Binding a helical surface on which hydrophobic side chains lie among charged ones poses a chemical problem: a partner must cover the first kind without leaving the second stripped of water and unpaired. Here the surface belonged to a lysozyme inhibitor LprI N-terminal domain-containing protein from Burkholderiales, and the binder was a nanobody. All structures and binding outcomes were computed, not measured.

Target sequence: MFRHLVIVTCAALLGHTAAAQSEAASAPPNPFFLEAADCAAAFEARVIERKAQPRSEARNQAILHDTELGFVYIGVAYRRGLRNPAADEMLKAAEKRWSQLSKRDQAKRLASCVTQAEQLMEDVSGLERFIVKNRASARVDRLLEKEAQATQAKP

Starting nanobody: QVQLVESGGGLAKPGGSLRLSCVATGTIKSNDLLGWYRQAPGKDRELVAEIFGKRITNYADSVKGRFTISRDDAKNAVYLQMSDLKSEDTAVYYCNIIRFDDDGPFDPGDDYWGQGTRVTVSS

Structure prediction before any mutation:
């Protein structure tokens, strides 16, 4: 009988922790998941920076590469058990940690992230590598199409 | 929202065959990653086979050459043809779809799981 009772811990039972339902006690995050989130945040930040640069083929290829590296990190983390909504929450926390780093420490993290993400790209299955590159290419193609349309629409 | 219903499990003899089916509610998209996982008693869930697009596949080493994954997007279905079954193949088999979100920051996509179908291989 107790196995059929789904006890939904209602946040309304505890006024001081009601808003923190997702902060229930849990095991420490997998170190790899933290690394993947921190590196995904780093690559996202660099893609944003590159988007603001003057348009060029070299800039577009750099965006594509960073996007591939971000997707392979998150893809491997998924294979190791990282799921939404935890993935989204960890990425948001990683973006905050990234914003608190000095420029010097950001550069050091990016260098480490690139080295590790390139190793992951070599180690994943051919199917996973294809998915990563396919997703990255599709995302960058949409970016470039939006940029072309905005340039044509300017008075 | 996708719901998955597996079927085709049951009792088999060593060396026998079974065909598992998984039917999705809603439309399977061409860029969905479709897969079969299994969980034996007391063990972790493990990947068995997965397919992306029409023919890009990946198999666990323990089933390579014996199992074949296929998809039929018109029927919203994914299949696992199991041949040369062994006692080690005894497990609950789960169908899985990973649907990628192309918007927003990097994420692993959303996954959907069926309730599982039991396969027992015994002499």
């Amino acid at each position: 009988m107790f196995r059929h009772l789904v006890i939904v811990t209602c946040a309304a039972l505890l006024g001081h922790t009601a808003a923190a339902q997702s902060e229930a006690a849990s095991a420490p995050p997998n170190p790899f998941f933290l690394e993947a989130a921190d590196c995904a945040a780093a690559f996202e930040a660099r893609v944003i920076e590159r988007k603001a640069q003057p348009r060029s083929e070299a800039r577009n290829q750099a965006i594509l590469h960073d996007t591939e590296l971000g997707f392979v990190y998150i893809g491997v983390a998924y294979r190791r058990g990282l799921r939404n909504p935890a993935a989204d929450e960890m990425l948001k926390a990683a973006e905050k940690r990234w914003s608190q780093l000095s420029k010097r420490d950001q550069a050091k993290r990016l260098a480490s992230c690139v080295t590790q993400a390139e190793q992951l790209m070599e180690d994943v299955s051919g199917l996973e590598r294809f998915i990563v590159k396919n997703r990255a290419s599709a995302r960058v193609d949409r970016l470039l199409e939006k940029e072309a349309q905005a340039t044509q629409a300017k008075p | 929202q996708v719901q998955l219903v597996e079927s085709g499990g049951g009792l088999a003899k060593p060396g026998g065959s079974l065909r598992l089916s998984c039917v999705a509610t809603g439309t399977i998209k061409s860029n969905d990653l479709l897969g079969w996982y299994r969980q034996a008693p007391g063990k972790d869930r493990e990947l068995v086979a997965e397919i992306f697009g029409k023919r890009i596949t990946n198999y666990a080493d323990s089933v390579k050459g014996r199992f074949t994954i296929s998809r039929d997007d018109a029927k919203n279905a994914v299949y696992l043809q199991m041949s040369d079954l062994k006692s080690e193949d005894t497990a609950v088999y789960y169908c899985n779809i990973i649907r990628f979100d192309d918007d927003g920051p990097f994420d692993p996509g959303d996954d959907y799981w069926g309730q599982g179908t039991r396969v027992t291989v015994s002499s």

Residues are numbered sequentially along each chain, not by an antibody scheme. In the starting model, the binder's CDR1 and CDR2 loops covered a hydrophobic patch formed by target Leu127, Phe130 and Ile131. Its long, acidic CDR3 lay across the helices bearing target Phe71, Tyr78, Arg135 and Arg139. Each design altered the current lead, initially this nanobody, and was compared with it.

## Design 1: position 50

As far as binding the target went, Glu50→Gln was predicted to be strongly detrimental. The CDR2 glutamate had formed a salt bridge with target Arg79. Glutamine, similar in size but uncharged, still touched target Leu127 but lost the bridge, and the binder moved. The negative charge was probably what mattered.

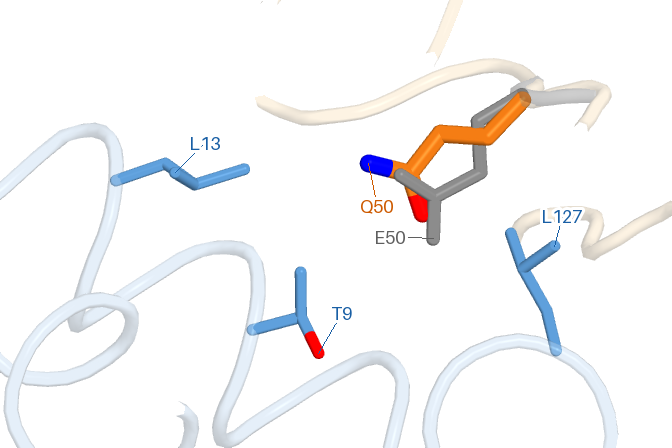
Glu50→Gln near target Leu127, with the old binder overlaid on the new pose, the old side chain gray, the new one orange and target residues blue. Throughout, dashed lines are the polar contacts of just the one model drawn; the description keeps to bonds found in a majority of the models.

## Design 2: positions 57, 101 and 105

The predicted outcome of Thr57→Arg + Asp101→Gly + Pro105→Tyr was a large loss of binding. The nanobody docked differently. In CDR2, Arg57 paired with target Asp141, far from Leu127, which the threonine had grazed. In CDR3, the backbone hydrogen bond at 101 switched from target Arg135 to Arg139, and Tyr105 met target Val47 and Leu143 instead of Leu91. The new contacts apparently did not repay the old arrangement's loss.

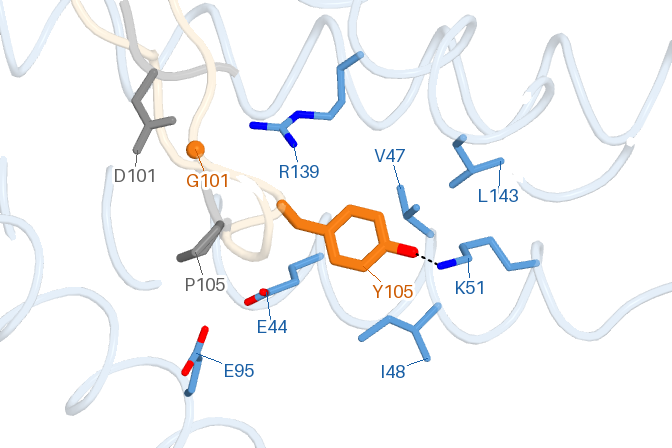
Pro105→Tyr and Asp101→Gly, with target Val47, Arg139 and Leu143.

## Design 3: position 105

Pro105→Glu in the binder was predicted to weaken binding. Proline had rested against target Leu91, whereas glutamate brought a negative charge close to target Glu44. The neighbouring binder Phe106 also lost touch with target Phe43 and Thr67. Repulsion between the carboxylates may have unsettled the loop.

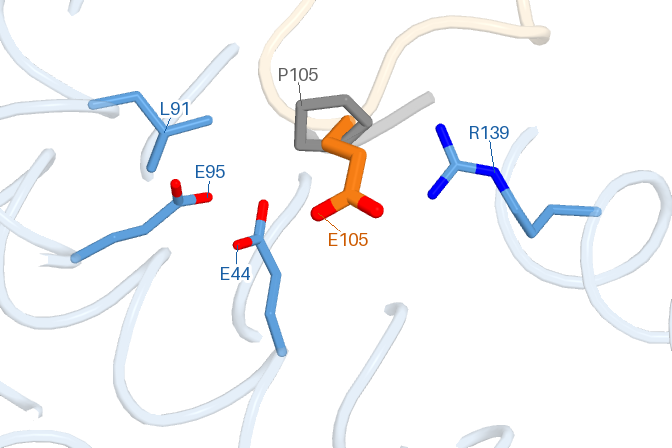
Pro105→Glu, with target Glu44 and Leu91.

## Design 4: position 102

For binding, Asp102→Thr was predicted to be detrimental. This CDR3 aspartate had made a salt bridge with target Arg142 and backbone hydrogen bonds with Arg139 and Arg142. Threonine held no lasting contact, perhaps because a neutral, branched residue suited this arginine-rich stretch poorly.

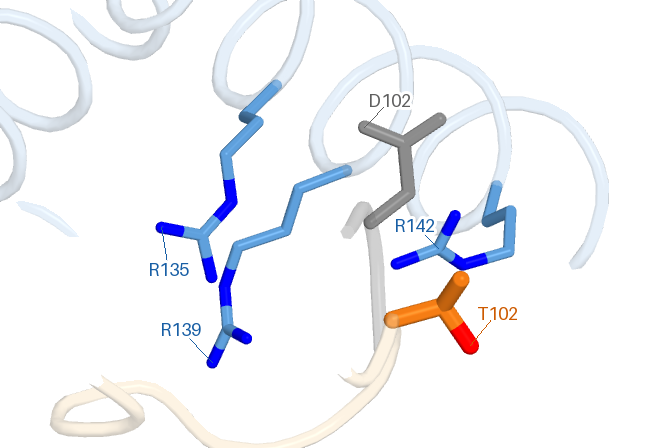
Asp102→Thr, with target Arg135, Arg139 and Arg142.

## Design 5: positions 54 and 109

The computed outcome of Lys54→Pro + Gly109→Pro was a gain in binding. Position 54 in CDR2 had no steady target contact before or after. In CDR3, Gly109 had only brushed target Asn84, but proline lay against target Tyr78. Proline rings fit well against aromatic ones and also stiffen loops, so either change could have helped. This design became the current lead.

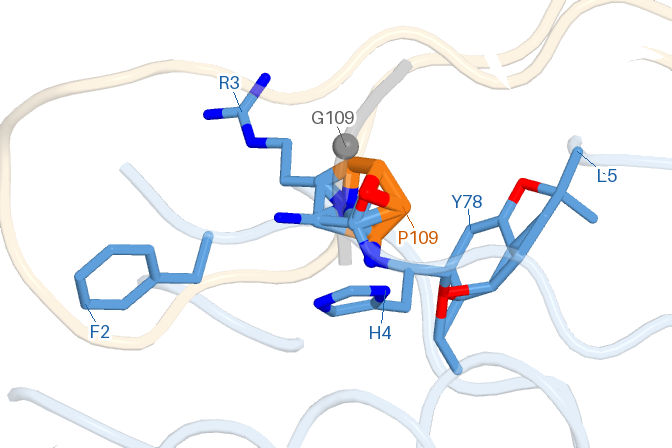
Gly109→Pro, with the old binder overlaid on the new pose and target Tyr78 and Phe2 to Leu5 drawn.

## Design 6: positions 52, 102 and 105

Phe52→Tyr + Asp102→Glu + Pro105→Lys was predicted to strengthen binding. In a somewhat altered pose, Tyr52 in CDR2 still covered target Leu127, Phe130 and Ile131 and added a hydrogen bond to Asn134. Glu102 extended the aspartate's backbone bonding from target Arg142 to Arg139 as well. Lys105 formed a salt bridge with target Glu44, which proline had merely touched in the lead. The credit could not be divided, and all three changes were carried forward in the new lead.

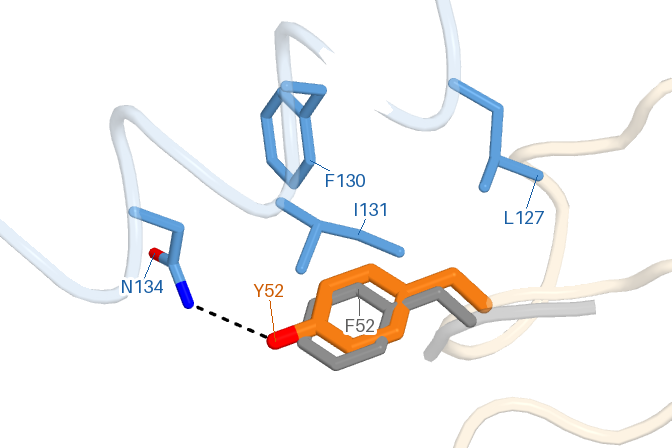
Phe52→Tyr, with target Leu127, Phe130, Ile131 and Asn134.

## Design 7: positions 31, 106 and 107

Where binding was concerned, Asn31→Ser + Phe106→Tyr + Asp107→Tyr was predicted to be detrimental. Position 31 in CDR1 stayed clear of the target. Binder Phe106 had nestled in a hydrophobic hollow including target Ala40, Ile74, Leu82 and Leu91, but as the binder shifted, Tyr106 met only Phe71 and Ile74. Tyr107 removed a charge near target Asp88, yet gave up the hydrogen bond to Asn84 and hardly reached the surface. Poorer burial of the loop was a plausible cause.

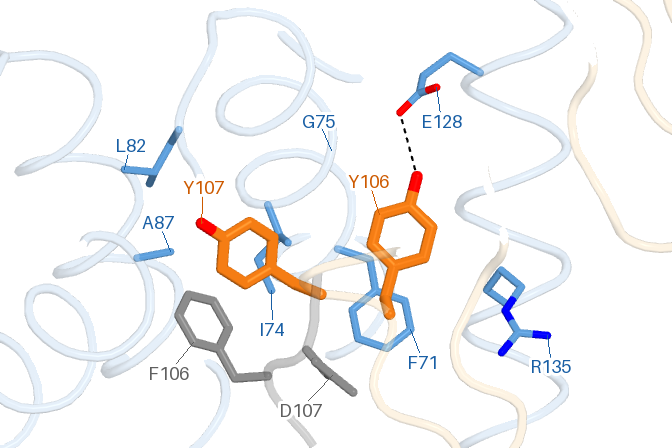
Phe106→Tyr and Asp107→Tyr, with the old binder overlaid on the new pose and target Phe71, Ile74 and Leu82 drawn.

## Design 8: positions 52 and 109

The modelled outcome of Tyr52→Leu + Pro109→Thr was a large loss of binding. The changes removed both the aromatic ring over the target's Leu127 patch and the proline against target Tyr78. No reliable pose emerged, so the new residues' contacts could not be read.

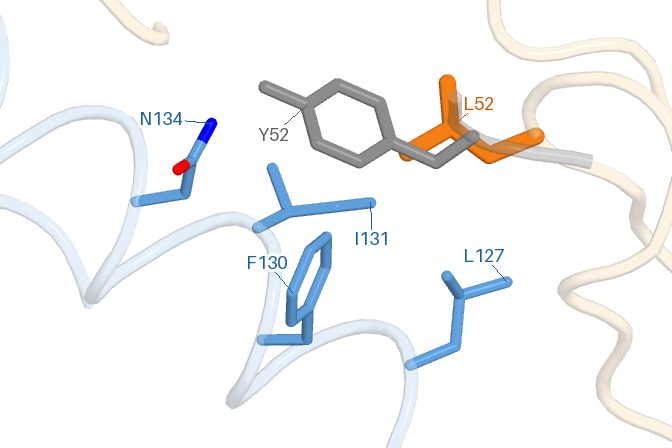
Tyr52→Leu, with target Leu127, Phe130, Ile131 and Asn134.

## Design 9: positions 102 and 111

Glu102→Asp + Asp111→Leu was predicted to weaken binding greatly. Asp102 kept a backbone hydrogen bond to target Arg142 but not Arg139. At the end of CDR3, Leu111 still touched target Tyr78 but could replace neither the aspartate's hydrogen bond to it nor its salt bridge with Arg83. Because earlier leads had carried Asp102, the leucine was the likelier cause, although it was not tested alone.

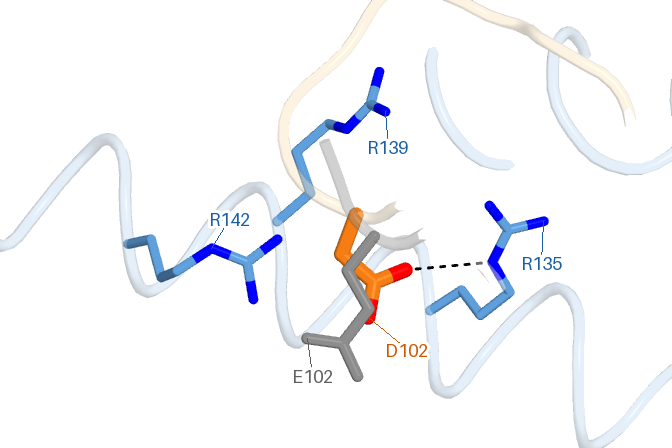
Glu102→Asp, with target Arg135, Arg139 and Arg142.

## Design 10: positions 102 and 106

In terms of binding, Glu102→Gly + Phe106→Tyr was predicted to be detrimental. Gly102 lost the backbone hydrogen bonds to target Arg139 and Arg142. Tyr106 moved toward the target's acidic Glu44 and Glu95, hydrogen-bonding to the latter, while binder Pro108 left target Tyr78 and Leu82. The hydroxyl had found a partner, seemingly at the expense of the loop's fit.

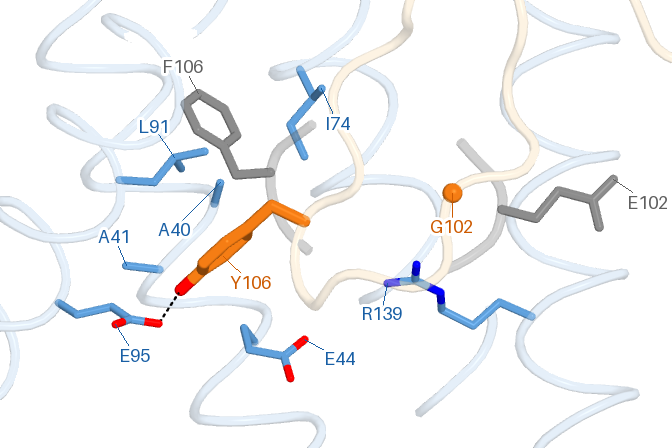
Phe106→Tyr and Glu102→Gly, with target Glu44, Ile74, Glu95 and Arg139.

## Design 11: position 106

The predicted outcome of Phe106→Tyr alone was a large loss of binding. The ring left target Ala40, Leu82 and Leu91 and settled against Glu44, Gly70, Phe71 and Ile74 with no hydrogen bond. Binder Pro108 also lost target Leu82 and Arg83. Every design with Tyr106 had shifted and scored below the lead, suggesting that this hollow accommodated a hydroxyl poorly. The accompanying changes in designs 7 and 10 had apparently softened the penalty.

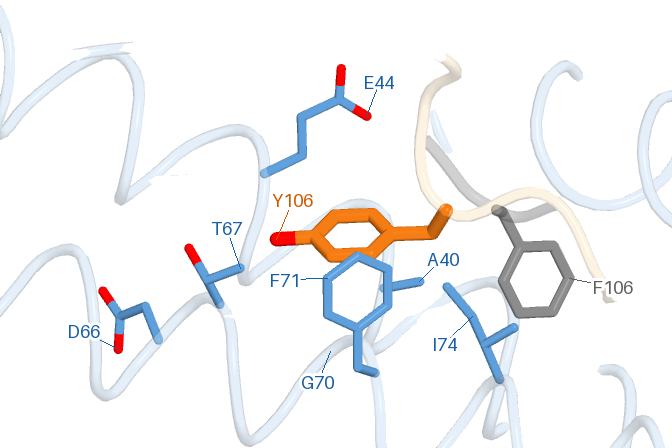
Phe106→Tyr, with target Glu44, Gly70, Phe71 and Ile74.

## Design 12: positions 56, 100 and 101

Ile56→Val + Phe100→Lys + Asp101→Ser was expected from the model to weaken binding greatly. Val56 in CDR2 kept its contacts with target Leu127 and Phe130. In CDR3, Lys100 gave up phenylalanine's contact with target Ile131 and put a positive charge near Arg139, while Ser101 lost the backbone hydrogen bond to Arg135. The binder slid, and its Leu33 and Tyr52 left target Leu127. Charge repulsion and lost hydrophobic cover may both have contributed.

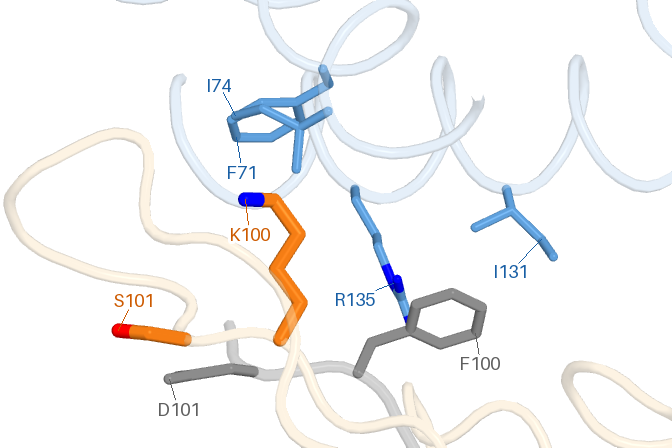
Phe100→Lys and Asp101→Ser, with target Phe71, Ile131 and Arg135.

## Design 13: positions 52, 56 and 104

As for binding, Tyr52→Phe + Ile56→Leu + Gly104→Ile was predicted to be strongly detrimental. Both CDR2 residues still covered the target's hydrophobic patch, although Phe52 could not hydrogen-bond to Asn134. Ile104 lost glycine's backbone bond to target Arg139, and binder residues 101 and 102 lost theirs to Arg135 and Arg139. A branched residue may have distorted a turn that suited glycine, but this change was not isolated.

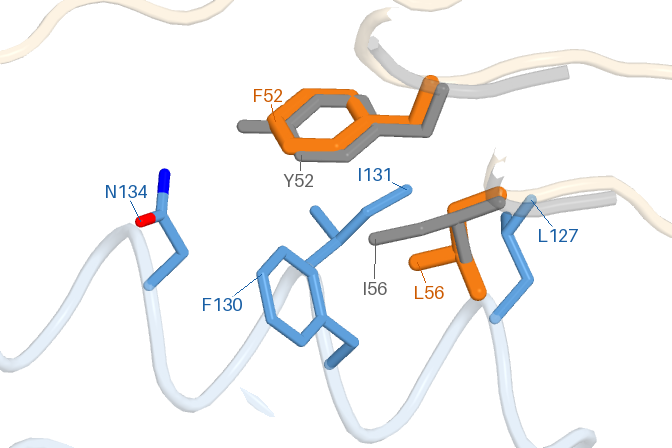
Tyr52→Phe and Ile56→Leu, with target Leu127, Phe130, Ile131 and Asn134.

## Design 14: position 98

The computed outcome of Ile98→Met was a loss of binding. Both side chains touched target Tyr78, so the local contact did not explain it. Farther along CDR3, Glu102 and Gly104 lost their backbone bonds to target Arg139, hinting that the more rigid isoleucine had supported the loop from its base.

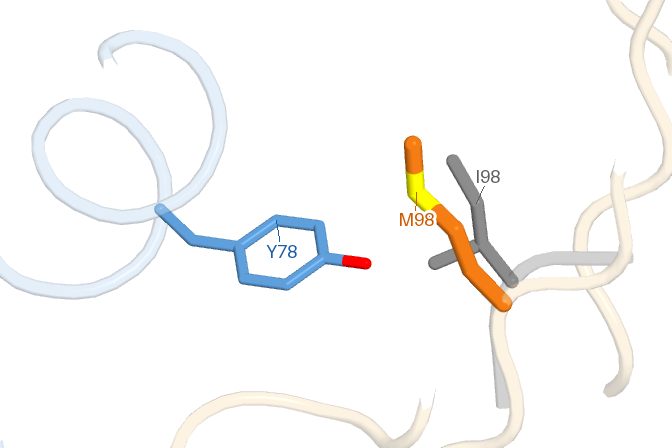
Ile98→Met, with target Tyr78.

## Design 15: positions 52 and 105

Tyr52→Glu + Lys105→Leu was predicted to weaken binding greatly. Glu52 abandoned the target's hydrophobic patch for a salt bridge with Arg135. Leu105 lost the bridge to target Glu44 and met Val47 and Arg139 instead. In the displaced pose, binder Leu33 and Phe100 also left target Leu127 and Ile131. The new ion pair seemed a poor exchange for these losses.

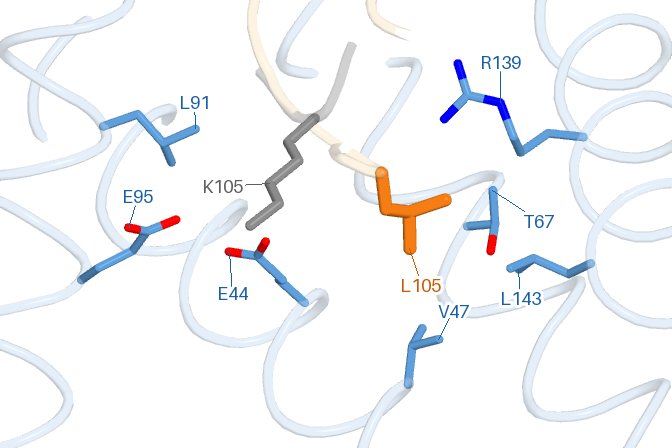
Lys105→Leu, with target Glu44, Val47, Leu91 and Arg139.

## Design 16: position 107

As far as binding went, Asp107→Gly was predicted to be beneficial. The CDR3 aspartate had hydrogen-bonded to target Asn84 but sat close to the like charge of Asp88. Glycine made a backbone hydrogen bond to target Arg135, and binder Asp103 and Phe106 gained contact with target Arg142 and Arg139, respectively, although residues 101 and 102 lost their backbone bonds. Relief of repulsion and greater backbone freedom probably helped. Tyr107 had also removed the charge, but was bulky and came with Tyr106. The glycine was kept.

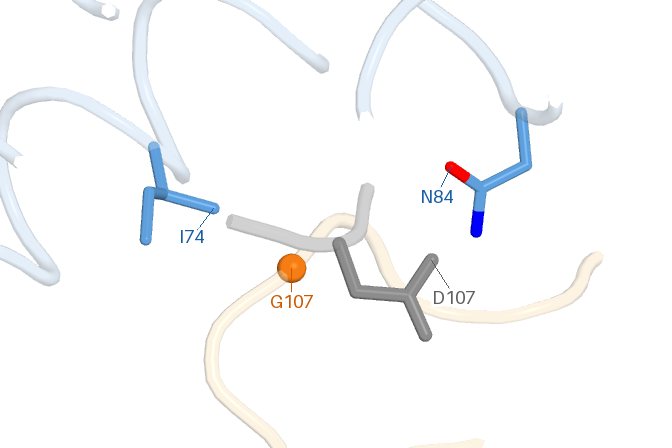
Asp107→Gly, with target Ile74 and Asn84.

## The resulting nanobody

Design 16 was the best overall, with a confidently modelled interface and much stronger predicted binding than the start. It carried Phe52→Tyr + Lys54→Pro + Asp102→Glu + Pro105→Lys + Asp107→Gly + Gly109→Pro.

Final sequence: QVQLVESGGGLAKPGGSLRLSCVATGTIKSNDLLGWYRQAPGKDRELVAEIYGPRITNYADSVKGRFTISRDDAKNAVYLQMSDLKSEDTAVYYCNIIRFDEDGKFGPPDDYWGQGTRVTVSS

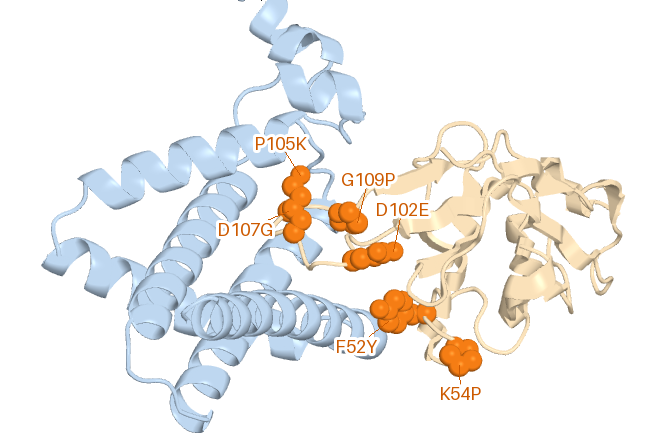
The final complex, with the target pale blue, the binder pale orange and side chains that differ from the start as orange spheres.

## What the target asked of a binder

The predictions favored hydrophobic cover in three places. Binder Leu33, Ile56, Phe100 and an aromatic residue at 52 shielded the patch around target Leu127 and Ile131, with Tyr52 also bonding to Asn134. Binder Phe106 lay among target Ala40, Phe71 and Ile74. Binder Ile98, Pro108 and Pro109 flanked target Tyr78.

Around these, the models favored acids at binder 50 and 111, paired with target Arg79 and Arg83. Lysine at 105 had acidic target partners within reach, first Glu44 and finally Asp88. Glycines at 104 and 107 let the binder backbone bond to target Arg139 and Arg135. An acid at 102 was retained, although it had no steady contact in the final model.

Single changes argued against neutralizing Glu50, an acid at 105 or 107, threonine at 102, methionine at 98 and a hydroxyl on Phe106. Less certainly, combined changes argued against a nonaromatic residue at 52, a positive charge at 100, bulk at 104 and losing the acid at 111.